# Designing a minibinder for a Sel1 repeat protein

The target is a Sel1 domain repeat-containing protein from Acidithiobacillus, and the sequence used may be just one domain of it.

Target sequence: MPSKASPEQYLISTQTAALLTGKSVRTLQRWAEEGNIRGLEKAGERRGAGGVKLLIELPSLIPHLSIALDGGRMATIVAADGGAADALREVGLYFLAEDQAATALLWLEAAAAKGDSDAMDWLSCCYFMGIGVSSNPALGLKWLGEAAARGHALALQKIAAL

The site is a mostly helical surface with both nonpolar and charged side chains. The binder has 78 residues and meets it with two helices.

Starting design: MSKKEKVETLMKLLEIDKEYFDEWFEVKKKRLEKRLEEAEEGEKEEIKERLKRLEKFHEDYDEIYEKNMKKLEEEKEE

This is the structural model for those sequences.
Amino acid sequence: MPSKASPEQYLISTQTAALLTGKSVRTLQRWAEEGNIRGLEKAGERRGAGGVKLLIELPSLIPHLSIALDGGRMATIVAADGGAADALREVGLYFLAEDQAATALLWLEAAAAKGDSDAMDWLSCCYFMGIGVSSNPALGLKWLGEAAARGHALALQKIAAL
Amino acid sequence: MSKKEKVETLMKLLEIDKEYFDEWFEVKKKRLEKRLEEAEEGEKEEIKERLKRLEKFHEDYDEIYEKNMKKLEEEKEE
């Protein structure tokens, strides 16, 4: 039996768990209730339906993931759960490198929404080529321009080469 | 900008993207190969599977690239 990981070290939101697994938040909640994954209930800042926030122990998700995890990837996923734009992009690249391009796009879009210009450049490539999505040159140009507007060096080189 | 010029522009972008993707792929492959050399026996099978998936993605990317370039070449000639 492998040694226990510290629960606080690898806790993520149900939203991040949903994005990792491709399942709904409701499905993640049901899995936790049924004991298929491990969750920790904590008092949340928002008051409302219960005032309790469910956090998921990331190692318990491993059987449900289409990508491999190691300690470095798990640390990056925790940082992405915290909203770090570069971490969101890196998780997207994990999915891309594991031939899961459709899921990769969701992560890259989240990173771009946080201003990560590297993610914008990756999105432009995916839309030009039709990787994980139907080819859409208009969206490819939009994301290329967004990356260039933020000073992304490769995006600027691509525009200059046109 | 004419329709032909727009198609030629997109083809140039795809060529640039392919160069940078191939470089990214090689960096990821070399990193995984180094991890495979350093891994304990129980970890090696998972790393080999990651390499297989990375290679498959590269093959799928090449097919998508060739298909796109062929379609654009035909559109350029119209």

All structures and binding outcomes here are predictions from modelled interfaces, not measurements. Each variant carries substitutions in the binder and is compared with its parent, the best design so far.

## Variant 1

Q: Is binding enhanced by changing threonine 9 to alanine and tyrosine 20 to histidine?

A: Yes, it is predicted to be enhanced, and this becomes the parent. Both smaller side chains, on the first helix, keep their target partners: Ala9 rests on Leu162 and His20 on Leu154. The binder's Lys12 also gains contact with target Ala161. Less bulk may let the helix settle closer, though neither substitution is tested alone.

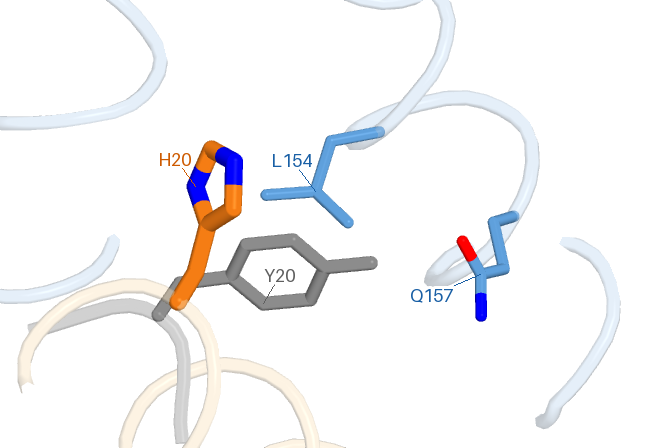
Tyrosine 20 to histidine beside target Leu154 and Gln157, with the old side chain gray, the new one orange and target residues blue. Here and below, any dashes link polar atoms that lie close in one sampled model; a bond that most other predictions lack is treated as absent in the text.

## Variant 2

Q: What does leucine 13 to isoleucine do to complex formation?

A: Complex formation is predicted to be favoured, and the substitution is kept. Ile13 touches the same target residues as leucine: Phe128, Lys158 and Leu162. Nearby, binder Ile16 reaches target Gln157, and binder Phe21 reaches target Cys125. Since only the branching of the side chain differs, a better fit to this largely nonpolar patch is the likely reason.

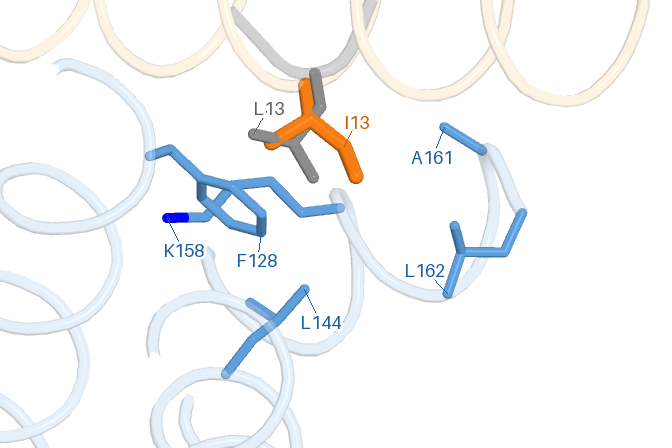
Leucine 13 to isoleucine among target Phe128, Lys158 and Leu162.

## Variant 3

Q: Is it neutral for binding to combine isoleucine 13 to leucine, arginine 35 to isoleucine, phenylalanine 57 to methionine and asparagine 68 to glycine?

A: No, it is predicted to be highly detrimental, and the parent stays. The model finds no reliable placement for the binder, so new contacts cannot be read. The set undoes the previous gain and removes Arg35's salt bridge to target Asp70. It also replaces the ring lying on target Leu96, Asp99 and Ile131, and the side chain hydrogen-bonded to the backbone of target Met129. The blame cannot be divided.

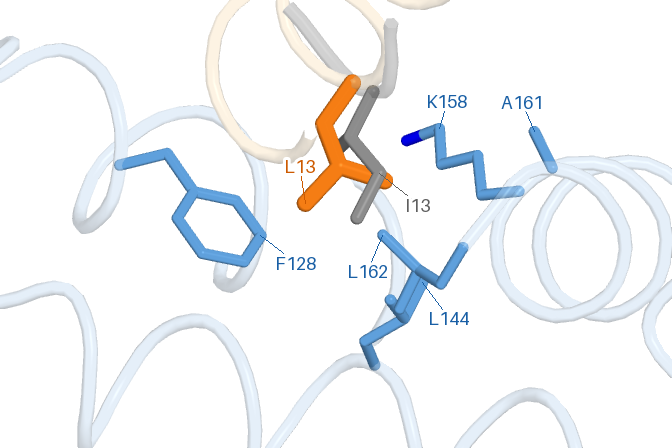
Isoleucine 13 to leucine, with target Phe128, Lys158 and Leu162.

## Variant 4

Q: Lysine 12 to glutamine with arginine 35 to lysine would impair recognition of the target. True?

A: Not true; recognition is predicted to improve, and both are carried forward. Gln12 still lies against target Ala161, and Lys35 keeps the positive charge that pairs with target Asp70. Target Cys125 exchanges one binder partner, Phe21, for another, Tyr61. These similar contacts do not explain the gain.

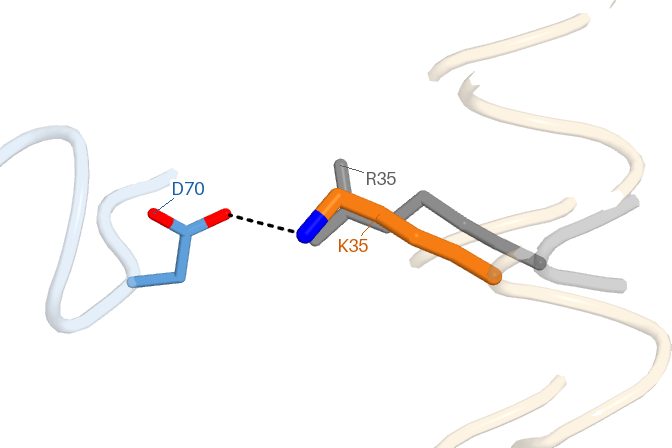
Arginine 35 to lysine beside target Asp70.

## Variant 5

Q: Is binding enhanced by lysine 28 to arginine, glutamate 46 to leucine, lysine 56 to arginine and aspartate 60 to lysine together?

A: Yes, enhancement is predicted, and all four enter the parent. On the second helix, Asp60 sat near the like charge of target Asp99, which Lys56 only grazed. Now Arg56 and Lys60 both form salt bridges with it. Leu46 keeps glutamate's contact with target Ala68, while Arg28 has no lasting partner. Turning repulsion into attraction plausibly drives the gain, though it is not isolated.

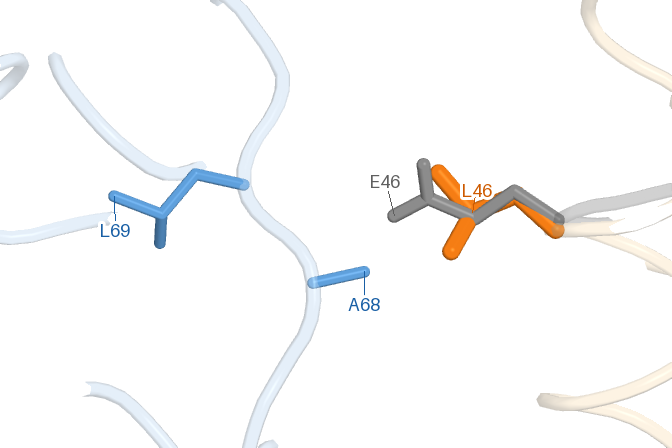
Glutamate 46 to leucine near target Ala68 and Leu69.

## Variant 6

Q: Predict the effect of aspartate 17 to glycine and tyrosine 61 to arginine on complex formation.

A: Complex formation is predicted to be disfavoured, so neither is kept. Asp17, although near the negative target Asp121, formed a salt bridge with target Lys158 and pressed on Cys125. Glycine hardly reaches either and tends to destabilize helices. Tyr61 covered target Met129 and Ile131, nonpolar residues that the charged arginine merely brushes. Either loss could be responsible.

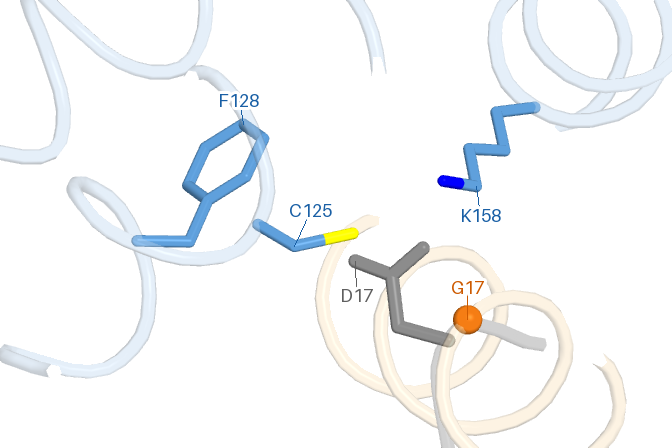
Aspartate 17 to glycine, with target Cys125, Phe128 and Lys158.

## Variant 7

Q: Is the combination of isoleucine 13 to tyrosine, leucine 14 to valine, isoleucine 64 to tryptophan and asparagine 68 to tryptophan neutral for binding?

A: No, the prediction is strongly detrimental, and the parent stands. Tyr13 loses target Leu162, and Val14 falls away from target Phe128 and Met129. Trp64 shifts from target Met129 to Ile131, while Trp68 loses asparagine's hydrogen bond to the Met129 backbone. Three bulky rings may be more than this closely packed region can accommodate.

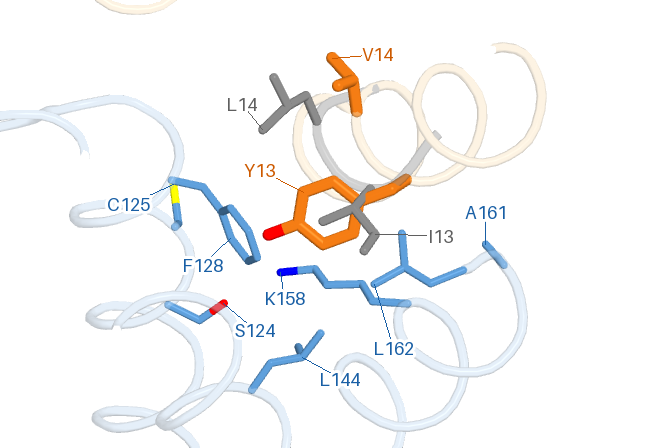
Isoleucine 13 to tyrosine and leucine 14 to valine around target Phe128, Lys158 and Leu162.

## Variant 8

Q: Lysine 60 to glutamate with isoleucine 64 to glycine would impair recognition. True?

A: True, recognition is predicted to suffer, and both are dropped. Glu60 replaces a salt bridge to target Asp99 with repulsion. Gly64 gives up most of isoleucine's packing on target Met129, and binder Asn68 loses its hydrogen bond there too. The result fits a preference for positive charge at 60, but the missing side chain at 64 may matter as much.

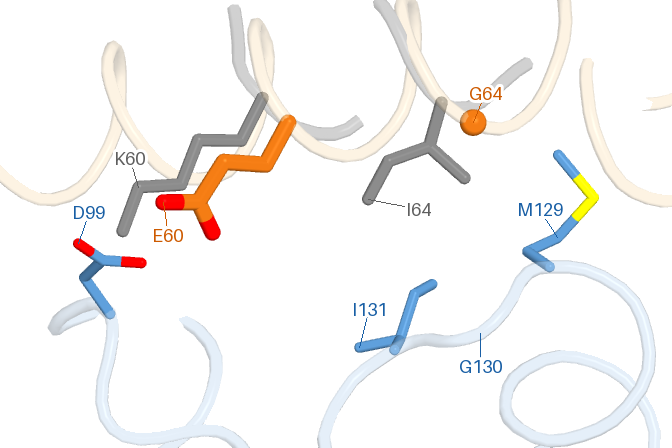
Lysine 60 to glutamate and isoleucine 64 to glycine, with target Asp99, Met129 and Ile131.

## Variant 9

Q: Do leucine 10 to valine and arginine 53 to lysine enhance binding?

A: No, predicted binding is essentially unaltered, so the parent is retained. The shorter Val10 no longer reaches target Phe128, and binder Leu14 loses that contact as well. Lys53 preserves the salt bridge to target Glu98 and adds a hydrogen bond to the backbone of target Ser66. Loss and gain may cancel, or both may be minor.

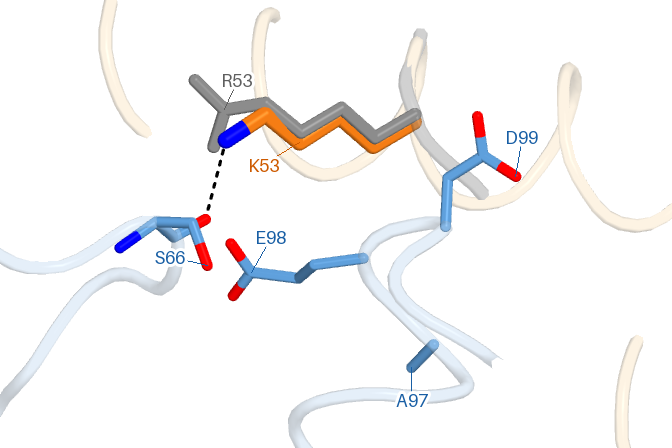
Arginine 53 to lysine near target Ser66 and Glu98.

## Variant 10

Q: How would valine 27 to glutamate and tyrosine 65 to phenylalanine affect complex formation?

A: They are predicted to leave it about the same and are not adopted. Position 27 has no stable target contact with either residue. Phe65 lies on target Met129 as tyrosine did, suggesting that the hydroxyl contributes little. Binder Arg56 loses its salt bridge to target Asp99 without evident cost.

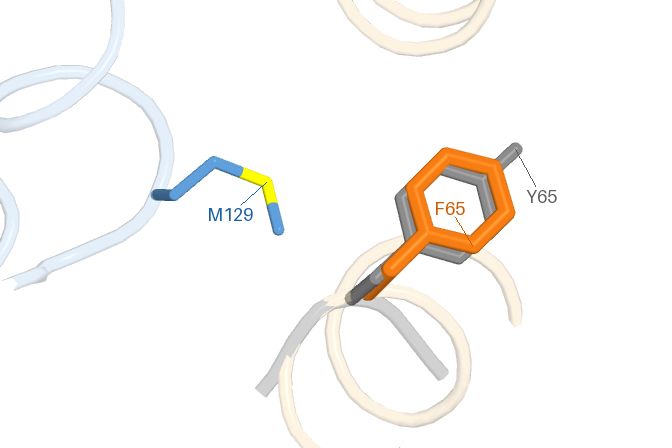
Tyrosine 65 to phenylalanine beside target Met129.

## Variant 11

Q: Is methionine 1 to isoleucine a neutral change for binding?

A: Yes, it is predicted to be neutral, and methionine stays. Met1, in the loop at the binder's tip, touches target Leu162, whereas isoleucine makes no persistent contact. Chain ends are often mobile, which may be why this contact counts for little.

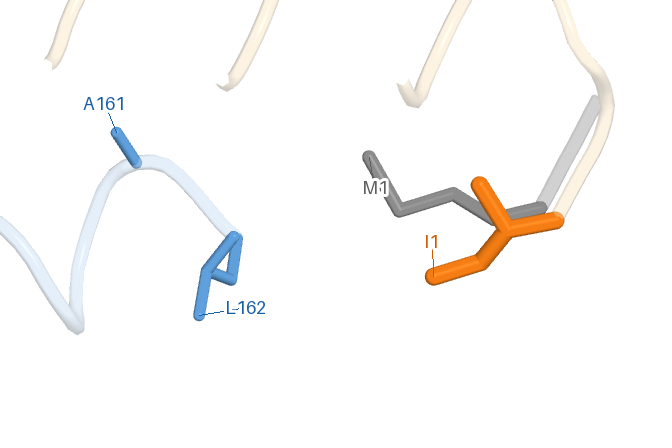
Methionine 1 to isoleucine near target Ala161 and Leu162.

## Variant 12

Q: Tryptophan 24 to tyrosine with leucine 54 to valine would impair recognition. True?

A: True, impaired recognition is predicted, and the parent is unchanged. Trp24 sits against target Leu93, Leu96, Ala97 and Trp122. Tyrosine gains a hydrogen bond to the Leu93 backbone but loses Leu96, and the shorter Val54 retreats from target Ala97. A hydroxyl may suit this nonpolar patch poorly, although valine could share the blame.

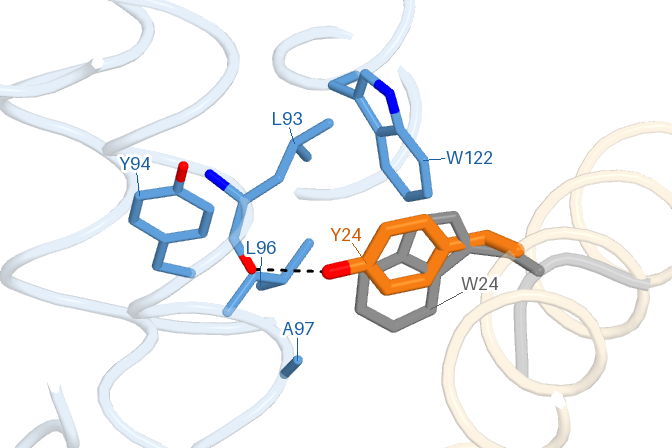
Tryptophan 24 to tyrosine among target Leu93, Leu96, Ala97 and Trp122.

## Variant 13

Q: Is binding enhanced by leucine 14 to valine and histidine 20 to phenylalanine?

A: No, the predicted change is negligible, and neither is kept. Phe20 matches histidine's contacts with target Trp122 and Leu154. Val14 holds target Met129 but loses Phe128, as does binder Ile13. Valine's tolerance here suggests that it was not the main problem in variant 7.

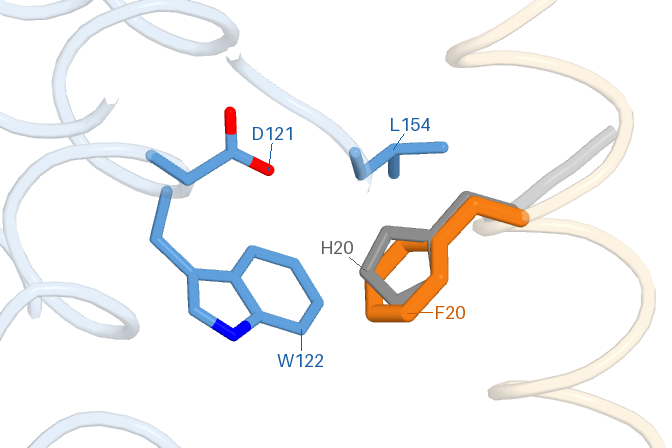
Histidine 20 to phenylalanine, with target Asp121, Trp122 and Leu154.

## Variant 14

Q: Predict the outcome for complex formation of alanine 9 to serine, arginine 50 to isoleucine, arginine 56 to isoleucine and isoleucine 64 to tryptophan.

A: Complex formation is predicted to be strongly disfavoured, and the set is discarded. Ser9 adds a hydrogen bond to the backbone of target Ala161. However, the new isoleucines forfeit salt bridges to target Glu98 and Asp99, even as Ile50 ends a repulsion with target Arg73. Trp64 again leaves target Met129 for Ile131, and binder Trp24 loses target Leu96 and Ala97. Both variants containing Trp64 fare badly, making it a suspect without proving the case.

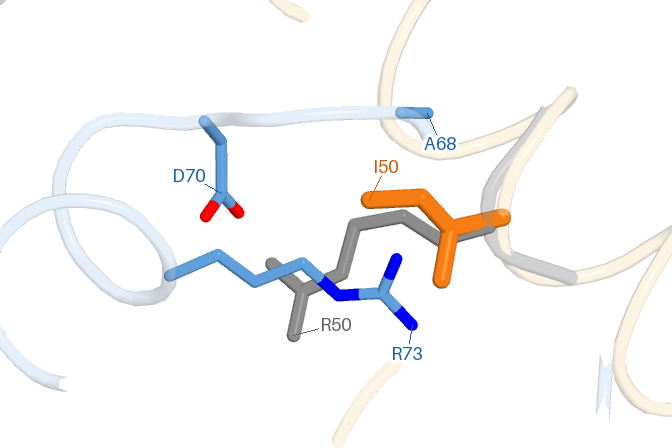
Arginine 50 to isoleucine near target Ala68, Asp70 and Arg73, with the old binder laid onto the new pose.

## Variant 15

Q: Are leucine 54 to glutamate and phenylalanine 57 to tryptophan, taken together, neutral for binding?

A: Yes, they are neutral in the prediction, and the parent remains. Glu54 largely gives up leucine's contact with target Ala97. Trp57 picks up that residue, keeps target Asp99 and hydrogen-bonds to the backbone of target Leu96, while losing Ile131. The larger ring may compensate for its neighbour.

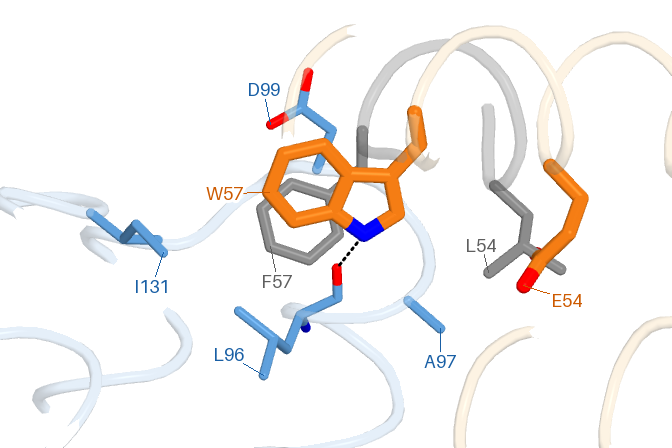
Phenylalanine 57 to tryptophan and leucine 54 to glutamate, with target Leu96, Ala97, Asp99 and Ile131.

## Variant 16

Q: Combining glutamine 12 to glutamate, glutamate 15 to lysine, tryptophan 24 to phenylalanine and arginine 28 to glutamate would impair recognition. True?

A: Not true; predicted recognition stays steady, and the set is not adopted. Glu12 still touches target Ala161, position 15 remains off the interface, and Phe24 keeps tryptophan's partners. Glu28 gains a salt bridge to target Arg73, but binder Arg31 now lies near that same positive charge, perhaps offsetting the benefit.

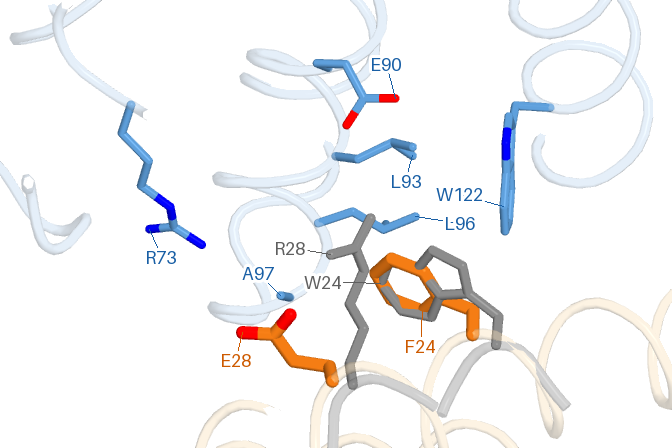
Tryptophan 24 to phenylalanine and arginine 28 to glutamate, with target Arg73, Leu93, Leu96, Ala97 and Trp122.

## Variant 17

Q: Is binding enhanced by lysine 6 to tyrosine with tryptophan 24 to phenylalanine?

A: Yes, it is predicted to be enhanced, and both are kept. Lys6 had no regular partner, while Tyr6 lightly touches target Pro137 and Leu141. Phe24 covers target Leu93, Leu96, Ala97 and Trp122, as tryptophan did. Because Phe24 also appears in the neutral variant 16, either Tyr6 supplies the gain or the other substitutions there masked a benefit.

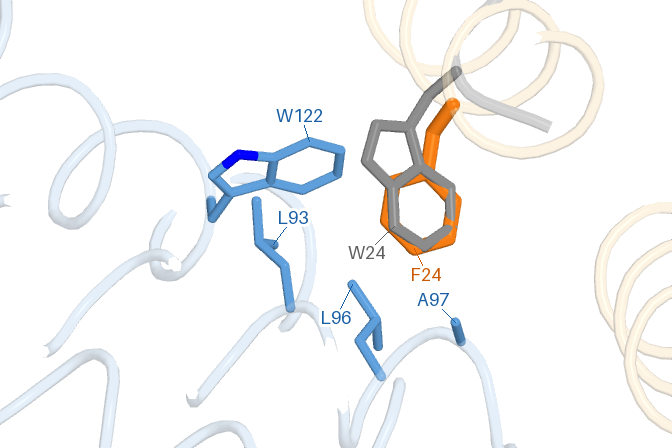
Tryptophan 24 to phenylalanine among target Leu93, Leu96, Ala97 and Trp122.

## The resulting design

Variant 17 is the best overall, incorporating the substitutions from variants 1, 2, 4 and 5. Its interface is modelled with confidence, and its predicted binding is far better than that of the starting design.

Final design: MSKKEYVEALMQILEIDKEHFDEFFEVRKKRLEKKLEEAEEGEKELIKERLKRLERFHEKYDEIYEKNMKKLEEEKEE

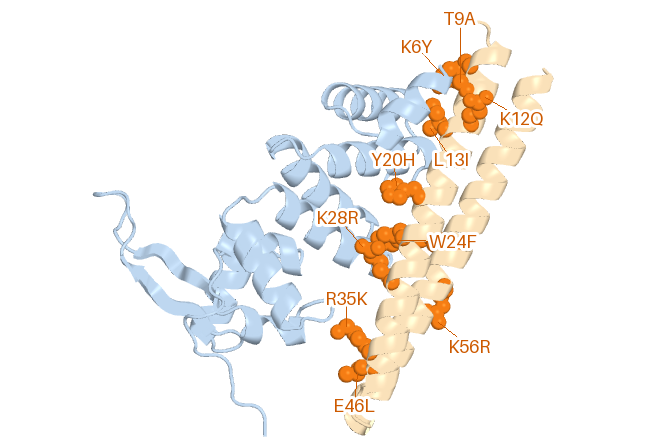
The whole final complex, with the target pale blue, the binder pale orange and side chains that differ from the start as orange spheres.

## What the target wants

The predictions favor a nonpolar centre with matched charges around it. On the binder's first helix, that means isoleucine at 13 against target Phe128 and Leu162, and phenylalanine or tryptophan at 24 against target Leu93, Leu96, Ala97 and Trp122. Position 20 accepts histidine or phenylalanine over target Leu154. On the second helix, an aromatic ring at 57 meets target Leu96, while Tyr61, Ile64 and a ring at 65 cover target Met129.

The favored charge pairs are binder Asp17 with target Lys158, and positive binder residues at 35, 53 and 60 with target Asp70, Glu98 and Asp99, respectively.

The predictions argue against acidic residues at 60, glycine at 17 or 64, bulky rings at 13, 64 or 68, tyrosine at 24, arginine at 61, and removing both positive charges at 50 and 56. These warnings all come from combined substitutions, so each is less certain than the preference for isoleucine over leucine at 13, which is tested alone.